Designing a nanobody against Spirosoma ParE

How can a few protein loops grip a helical surface that is oily in one part and charged in another? The site on the plasmid stabilization system protein ParE from Spirosoma sets aromatic and aliphatic side chains beside acidic, neutral polar and basic ones. A binder has to cover the nonpolar groups while giving partners to the polar groups it shields from water.

Target sequence: MDYTIAWSDEAKENYRLIALYLLDAFGFSVADKFTDTINSKLRILETMPFIGRRLDNLTAVRKLPLQPYNIIYYAVIERQVIVLNILDSRKIVVS

Starting nanobody: EVQLVESGGGLVQPGGSLRLSCAASGRTDGTYSMGWYRQAPGKGRELVAGINLPFDFTGYADSVKGRFTISRDNAKNTLYLQMNSLRPEDTAVYYCAFRKRPSDRGSDEIIIYWGQGTLVTVSS

Predicted complex (target, then binder):
Amino acid sequence: MDYTIAWSDEAKENYRLIALYLLDAFGFSVADKFTDTINSKLRILETMPFIGRRLDNLTAVRKLPLQPYNIIYYAVIERQVIVLNILDSRKIVVS
Amino acid sequence: EVQLVESGGGLVQPGGSLRLSCAASGRTDGTYSMGWYRQAPGKGRELVAGINLPFDFTGYADSVKGRFTISRDNAKNTLYLQMNSLRPEDTAVYYCAFRKRPSDRGSDEIIIYWGQGTLVTVSS
Repeated sequence: MDYTIAWSDEAKENYRLIALYLLDAFGFSVADKFTDTINSKLRILETMPFIGRRLDNLTAVRKLPLQPYNIIYYAVIERQVIVLNILDSRKIVVS
Repeated sequence: EVQLVESGGGLVQPGGSLRLSCAASGRTDGTYSMGWYRQAPGKGRELVAGINLPFDFTGYADSVKGRFTISRDNAKNTLYLQMNSLRPEDTAVYYCAFRKRPSDRGSDEIIIYWGQGTLVTVSS
């Protein structure tokens, strides 16, 4: 019925780096509310895992925006949504 | 439901130290953050230090950075605040807070549980 959420090690680490940036720039409350935003998106994916757009170059991978600048990259395997990464879209444009 | 019991407050001279404890019990599963807030007489309640779960990053108000340390003992489900180099302006009632994130699809409400508070007085 619902999908379960799993996190890759890379996704955990990049989330931590984003949270540390927000903590340093804007304080704990802003960084902590970023966790609320991620939780909200993951709850949507638990019931509607296919709403994210497929990547052109990696069609098994989907993306879902996190306002204003971050993107969740994930794959759906069996009954799991695997969070592959969370990246700042401004940083990934260079690559 | 989450219950929070603070302890460790008291009277201390400027430059002294105190360690506050907050024992959490009840339904503490899921994702949440915890923190220490304080309220001085005639002022609003302000965040002093917080800890995010599940990712365990910590943050501090500018006024306490380098002097206060928040930590958590998962086995005892207890939050600590080590307060060093205390100043008279640190005088306040200190509250433990448990900020529970919504886990169910049918609710987006954020629920904050508060302890009763513990008084810290810094005075010569």

The structures and the effect of every sequence change are computed, not measured. Numbering runs sequentially along each chain, without an antibody scheme, and CDR1 to CDR3 are the nanobody's binding loops. Replacements are always in the binder, and each mutant is made from and compared with the best design so far.

1. Say we engineer N52T into CDR2, where the asparagine rests against target F28 and hydrogen-bonds to target D32 and T35. Is the prediction a gain, a loss or no real change in binding? Result: A loss. The mutant cannot be placed reliably on the target. Threonine is shorter and branched, and probably cannot reproduce the amide's hydrogen bonds.

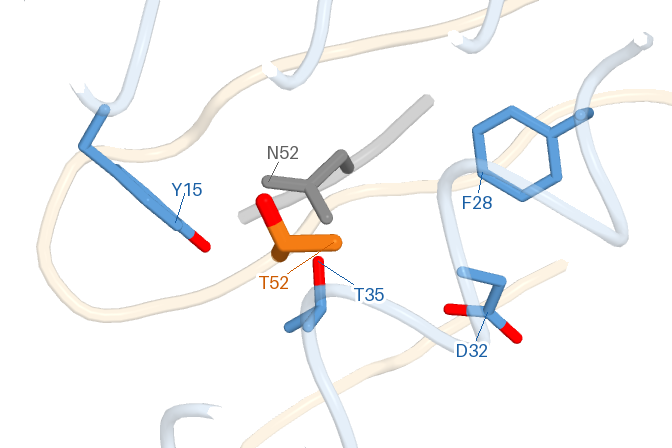
N52T with target Y15, F28, D32 and T35; in close-ups the old side chain is gray, the new one orange and the target's residues blue. Only one of the repeated predictions is pictured each time, with dashes for its possible hydrogen bonds; a bond that most other predictions lack is treated as absent in the text.

2. How does predicted binding shift, if at all, with F57Q, which replaces a CDR2 ring lying against target Y15, A19, F28 and A31? Result: It shifts sharply downward, and no dependable bound structure emerges. A polar amide is probably a poor substitute for a broad ring on this hydrophobic patch.

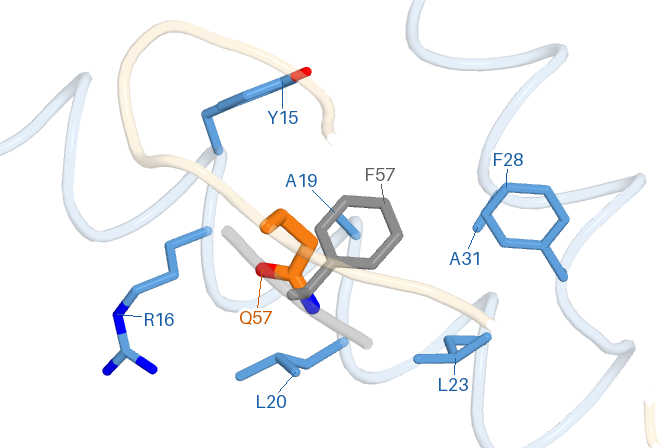
F57Q with target Y15, R16, A19, L20, L23, F28 and A31.

3. Rate R99K, at a CDR3 arginine that forms salt bridges with target D32 and D36: is it predicted to help, hurt or be neutral? Result: It helps greatly and is carried forward. Lysine keeps the salt bridges, while binder P54 now meets target T35, and binder R101 and P102 reach target N39. The smaller charged group may let the surrounding loops settle closer.

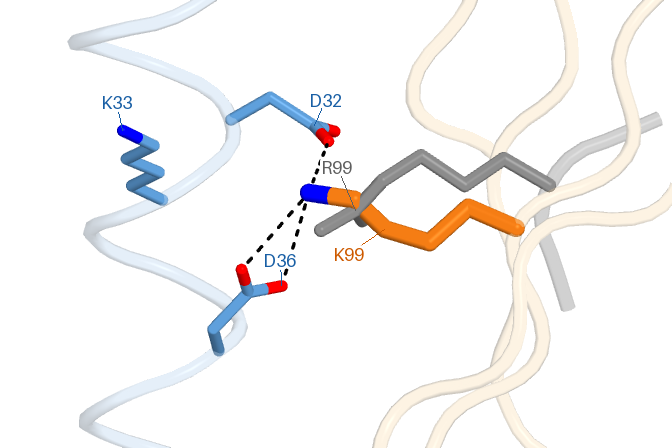
R99K with target D32, K33 and D36.

4. Does N52S+F55I improve predicted binding? In CDR2, N52 contacts target F28, D32 and T35, while F55 lies against target W7, Y15 and T35 and makes a backbone hydrogen bond to R16. Result: No, it makes it worse. Serine keeps F28 and D32 but loses T35, and isoleucine touches only Y15 and R16. Either smaller side chain could be responsible.

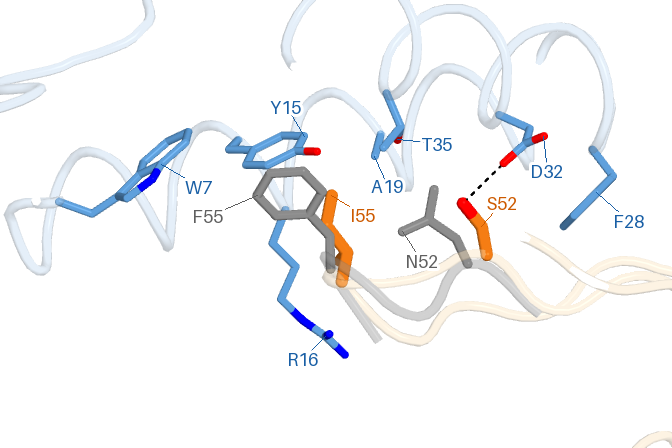
N52S+F55I with target W7, Y15, R16, A19, F28, D32 and T35.

5. Is G59Y+R101G a predicted improvement over the best design so far? G59 in CDR2 grazes target L23 and F28; R101 in CDR3 pairs with target D32 and D36 and leans on T35 and N39. Result: No, it is a large step backward, with no trustworthy placement on the target. Tyrosine may crowd the hydrophobic patch, and glycine gives up a well-connected side chain, but the effects cannot be separated.

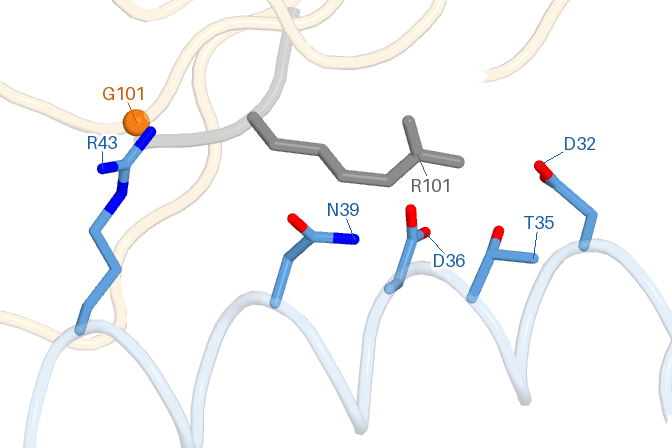
R101G with target D32, T35, D36, N39 and R43.

6. Say we introduce R105Y+G106Q into CDR3, where R105 rests on target T47 and G106 skims target R43. Predicted gain, loss or no real change? Result: A large loss. Tyrosine only brushes R43, and glutamine finds no consistent partner. Farther away, binder Y32 gains contacts, but binder T31, P54 and F55 each lose one. The loop probably rearranges, though either replacement could cause that.

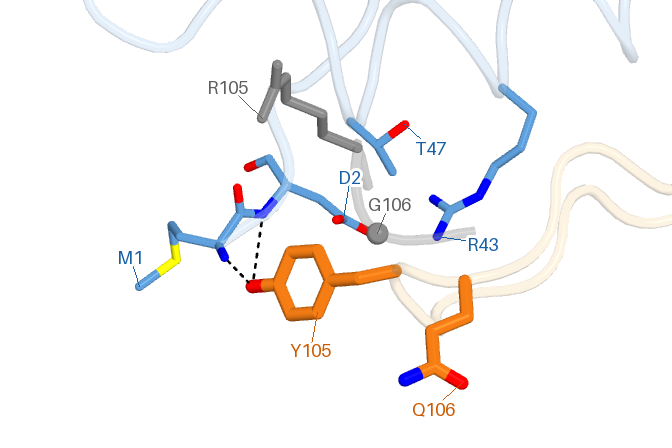
R105Y+G106Q with target M1, D2, R43 and T47, the old binder laid onto the new pose.

7. Which way, if any, does P102T move predicted binding? This CDR3 proline lies against target R43, and its backbone hydrogen-bonds to target N39. Result: Downward. The binder shifts position, the backbone bond moves to R43, and binder N52 leaves target F28. Proline's rigid ring may help hold the loop in shape.

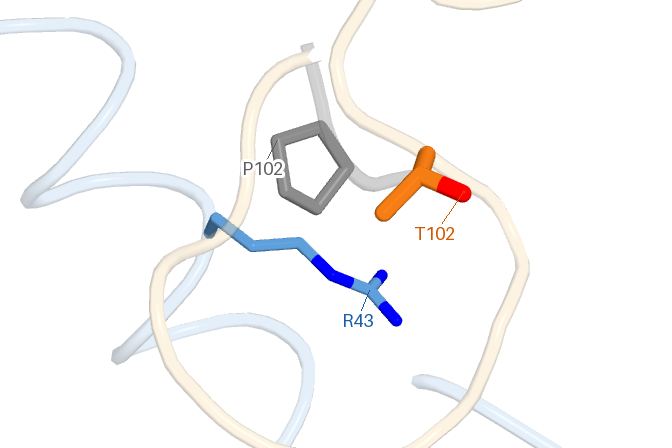
P102T with target R43, the old binder laid onto the new pose.

8. Rate D108G, at a CDR3 aspartate that now only grazes target S40: predicted to help, hurt or be neutral? Result: Neutral, and it is not kept. Glycine makes no lasting contact, and binder D104 loses its backbone bond to target R43. The aspartate apparently contributes little here.

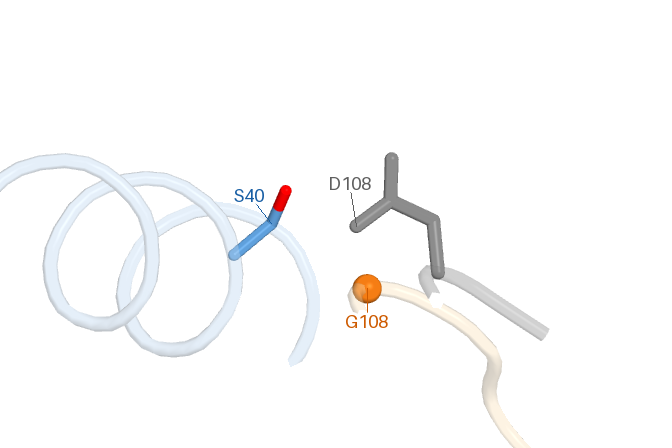
D108G with target S40.

9. Does P54E+D108G improve predicted binding? P54 in CDR2 sits against target T35, and D108 lightly touches target S40. Result: Yes, and both replacements are carried forward. Glutamate keeps T35 and adds hydrogen bonds to target Y15 and N39, while the glycine backbone bonds to S40. Binder Y32 engages target D36 and N39 as binder T31 lets go of N39. Since D108G alone is neutral, the glutamate's hydrogen bonds are the likely source of the gain, perhaps with help from the glycine.

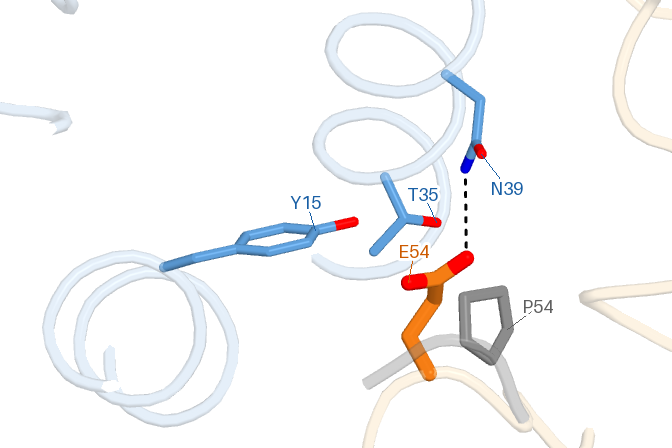
P54E with target Y15, T35 and N39.

10. Is S33T, at a CDR1 serine hydrogen-bonded to target D32, a predicted improvement? Result: No, it is a step backward. Threonine keeps the bond and adds contact with target F28, but binder N52 loses its own bond to D32, and binder E54 leaves target T35. The extra methyl group may crowd its neighbors.

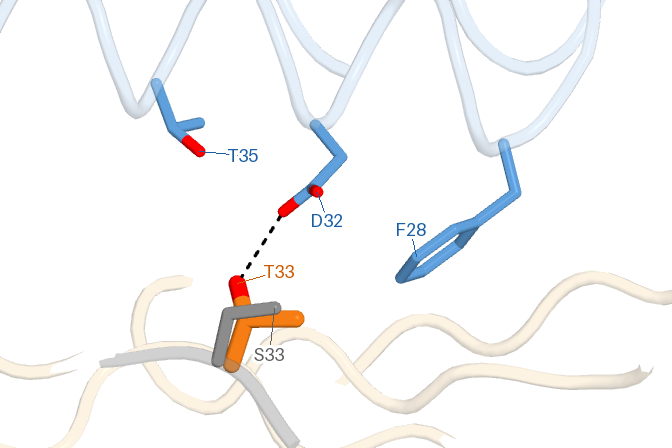
S33T with target F28, D32 and T35.

11. Say we make S33T+F57Y, with S33 bonded to target D32 and F57 now nestled against target L20, L23, F28 and A31. Predicted gain, loss or no real change? Result: No real change, so neither is kept. Tyrosine covers the same patch and threonine still bonds to D32, while binder N52 loses its hold on target F28, D32 and T35. Tyrosine seems to offset the cost of S33T, though the contacts do not show how.

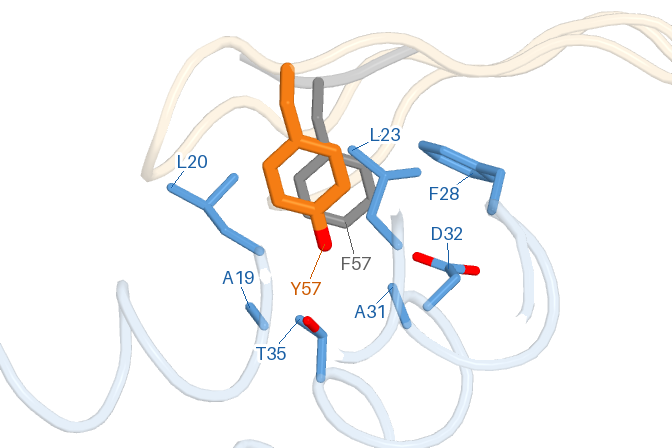
F57Y with target A19, L20, L23, F28, A31, D32 and T35.

12. How does predicted binding respond to S33T+I51L? S33 bonds to target D32, and I51 in CDR2 just brushes target F28. Result: It shifts downward. Leucine stays marginal, threonine touches F28 and D32, and binder N52 again loses its partners. The resemblance to S33T alone points toward the threonine.

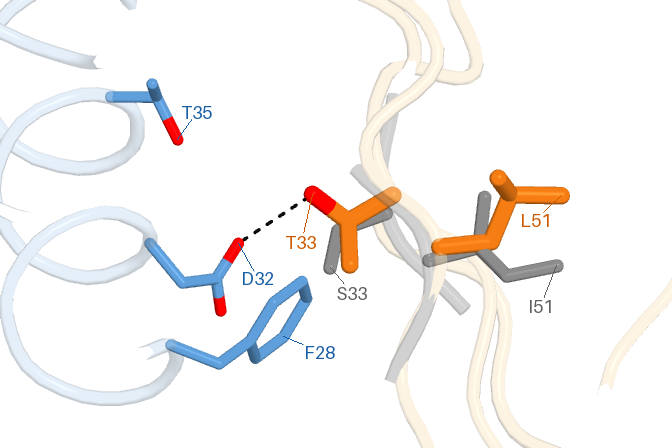
S33T+I51L with target F28, D32 and T35.

13. Rate R101N, where the arginine now lies along target N39 and hydrogen-bonds to it: predicted to help, hurt or be neutral? Result: It hurts badly. Asparagine engages target R43 instead, binder Y32 loses target N39, and binder I110 loses target D36. Arginine's reach and charge may organize this part of the interface.

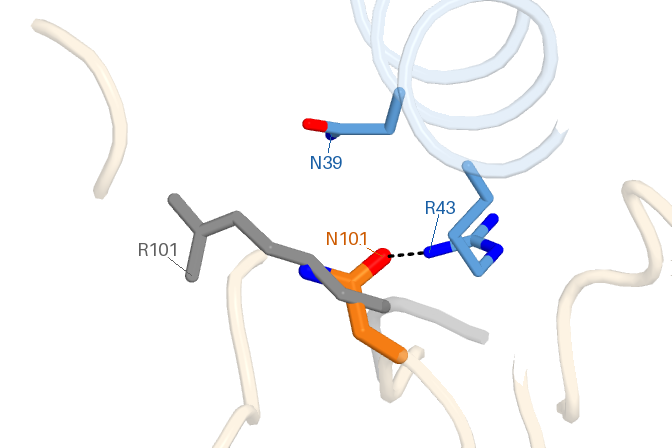
R101N with target N39 and R43.

14. Does R101Q+R105Q improve predicted binding, given that R101 holds target N39 and R105 now only skims target R43? Result: No, it makes it worse. Q101 stays on N39, bonding to its backbone, and the Q105 backbone bonds to R43, but binder Y32 and I110 lose the same contacts as with R101N. Glutamine's greater length may explain the milder drop, although the second replacement clouds the comparison.

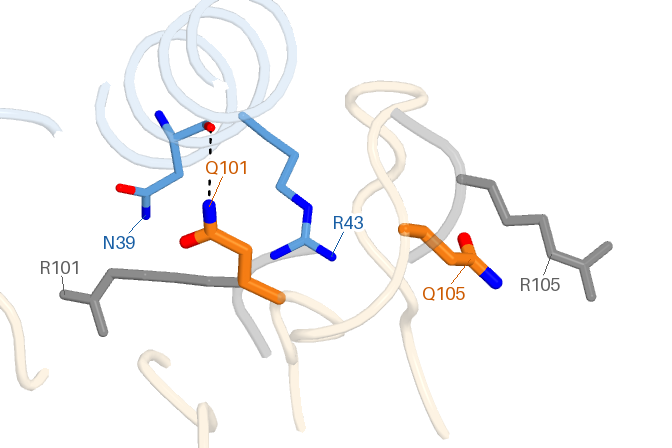
R101Q+R105Q with target N39 and R43.

15. Is G108P, at the glycine whose backbone bonds to target S40, a predicted improvement? Result: No, it is a large step backward. Proline keeps that bond and touches target I44, and the loop reaches target E46, but binder I110 comes off S40. Despite the added contacts, proline's restricted backbone may force a less suitable loop shape.

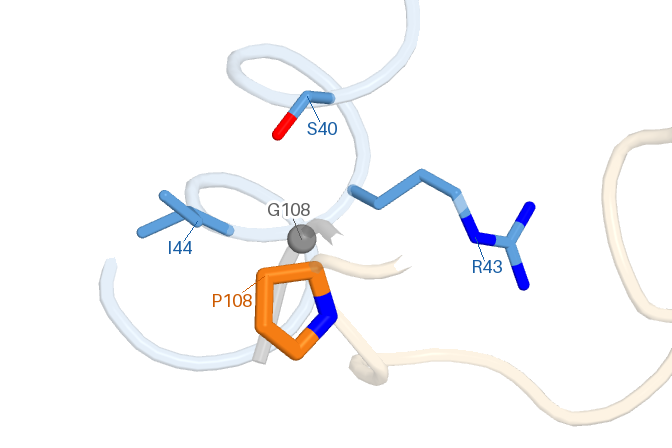
G108P with target S40, R43 and I44.

16. Say we engineer I51L alone, where isoleucine makes glancing contact with target F28. Predicted gain, loss or no real change? Result: No real change, and it is not kept. Leucine is just as peripheral, which supports S33T as the cause of the loss in mutant 12.

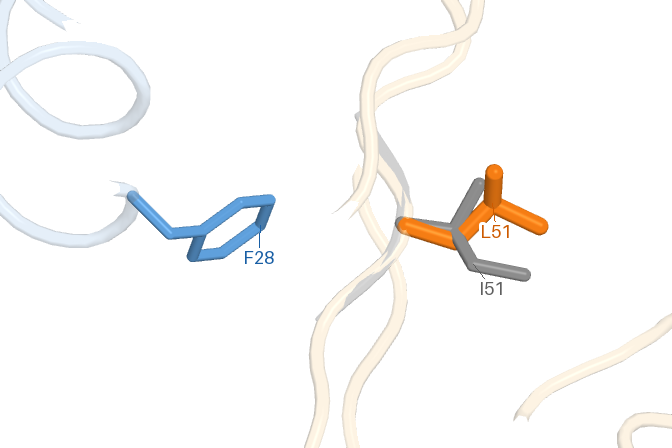
I51L with target F28.

17. How does predicted binding shift, if at all, with G106S, at a glycine loosely touching target R43, I44 and T47? Result: It does not shift appreciably, and glycine stays. Serine settles against T47 and bonds to it through the backbone. A hydrogen bond at this edge may be worth little more than the one to water that it displaces.

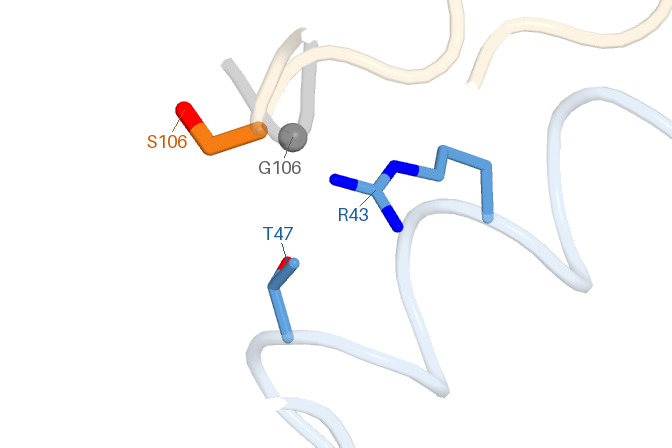
G106S with target R43 and T47.

18. Rate E54R+K99R: predicted to help, hurt or be neutral? E54 bonds to target Y15 and N39 and touches T35; K99 forms salt bridges with target D32 and D36. Result: It hurts badly. R54 retains only T35, and R99 hardly reaches D32. Both replacements remove features of earlier gains, so both probably contribute, in unknown shares.

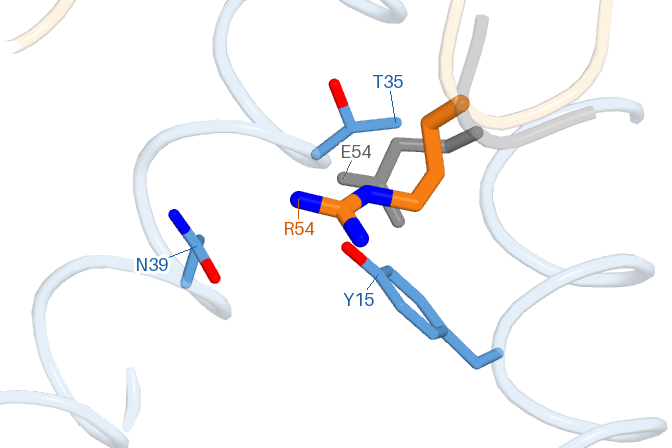
E54R with target Y15, T35 and N39.

19. Does G108A+I110Y improve predicted binding? In CDR3, the G108 backbone bonds to target S40, and I110 lies across target D36, N39 and S40. Result: No, it makes it much worse. Alanine keeps the bond and touches target I44, but tyrosine contacts only D36, and binder E54 loses its bond to N39. The ring may fit poorly, or alanine may reshape the loop as proline seems to.

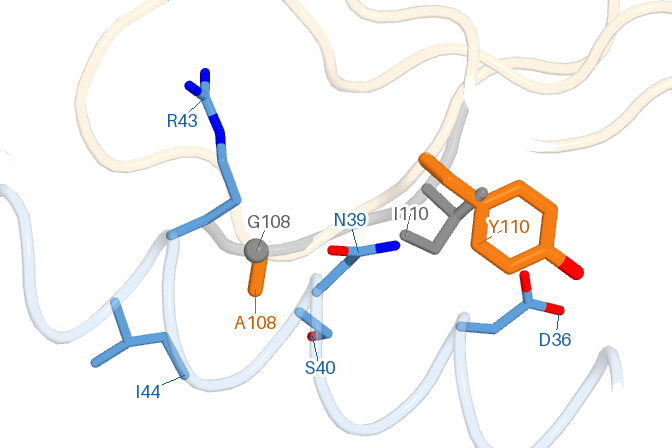
G108A+I110Y with target D36, N39, S40, R43 and I44.

The best design overall is mutant 9, which carries P54E+R99K+D108G. It is predicted to bind far better than the starting nanobody, and its modelled interface is moderately confident.

Final sequence: EVQLVESGGGLVQPGGSLRLSCAASGRTDGTYSMGWYRQAPGKGRELVAGINLEFDFTGYADSVKGRFTISRDNAKNTLYLQMNSLRPEDTAVYYCAFKKRPSDRGSGEIIIYWGQGTLVTVSS

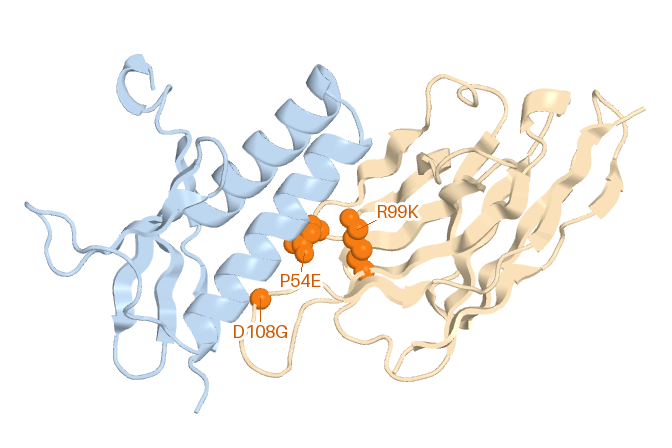
The final complex, with the target pale blue, the binder pale orange and side chains that differ from the start as orange spheres.

What does this target want from a binder? On its hydrophobic patch of L20, L23, F28 and A31, the predictions favor an aromatic ring at binder position 57. Binder F55 covers neighboring target Y15, R16 and A19, and framework L47 also meets target F28. At the acidic pair, target D32 and D36, they favor lysine at binder position 99, with serine at 33 and asparagine at 52 bonding to D32, and Y32 to D36. Around target N39, they favor glutamate at 54, which also reaches target Y15, and the long arginine at 101. Toward target S40 and R43, they favor keeping binder P102, G108 and I110.

The predictions argue against glutamine in place of the ring at 57, threonine at 52 or on its own at 33, shorter neutral side chains at 101, and proline at 108. Conservative replacements at the peripheral positions 51 and 106 make little difference, and added contacts do not by themselves signal better predicted binding.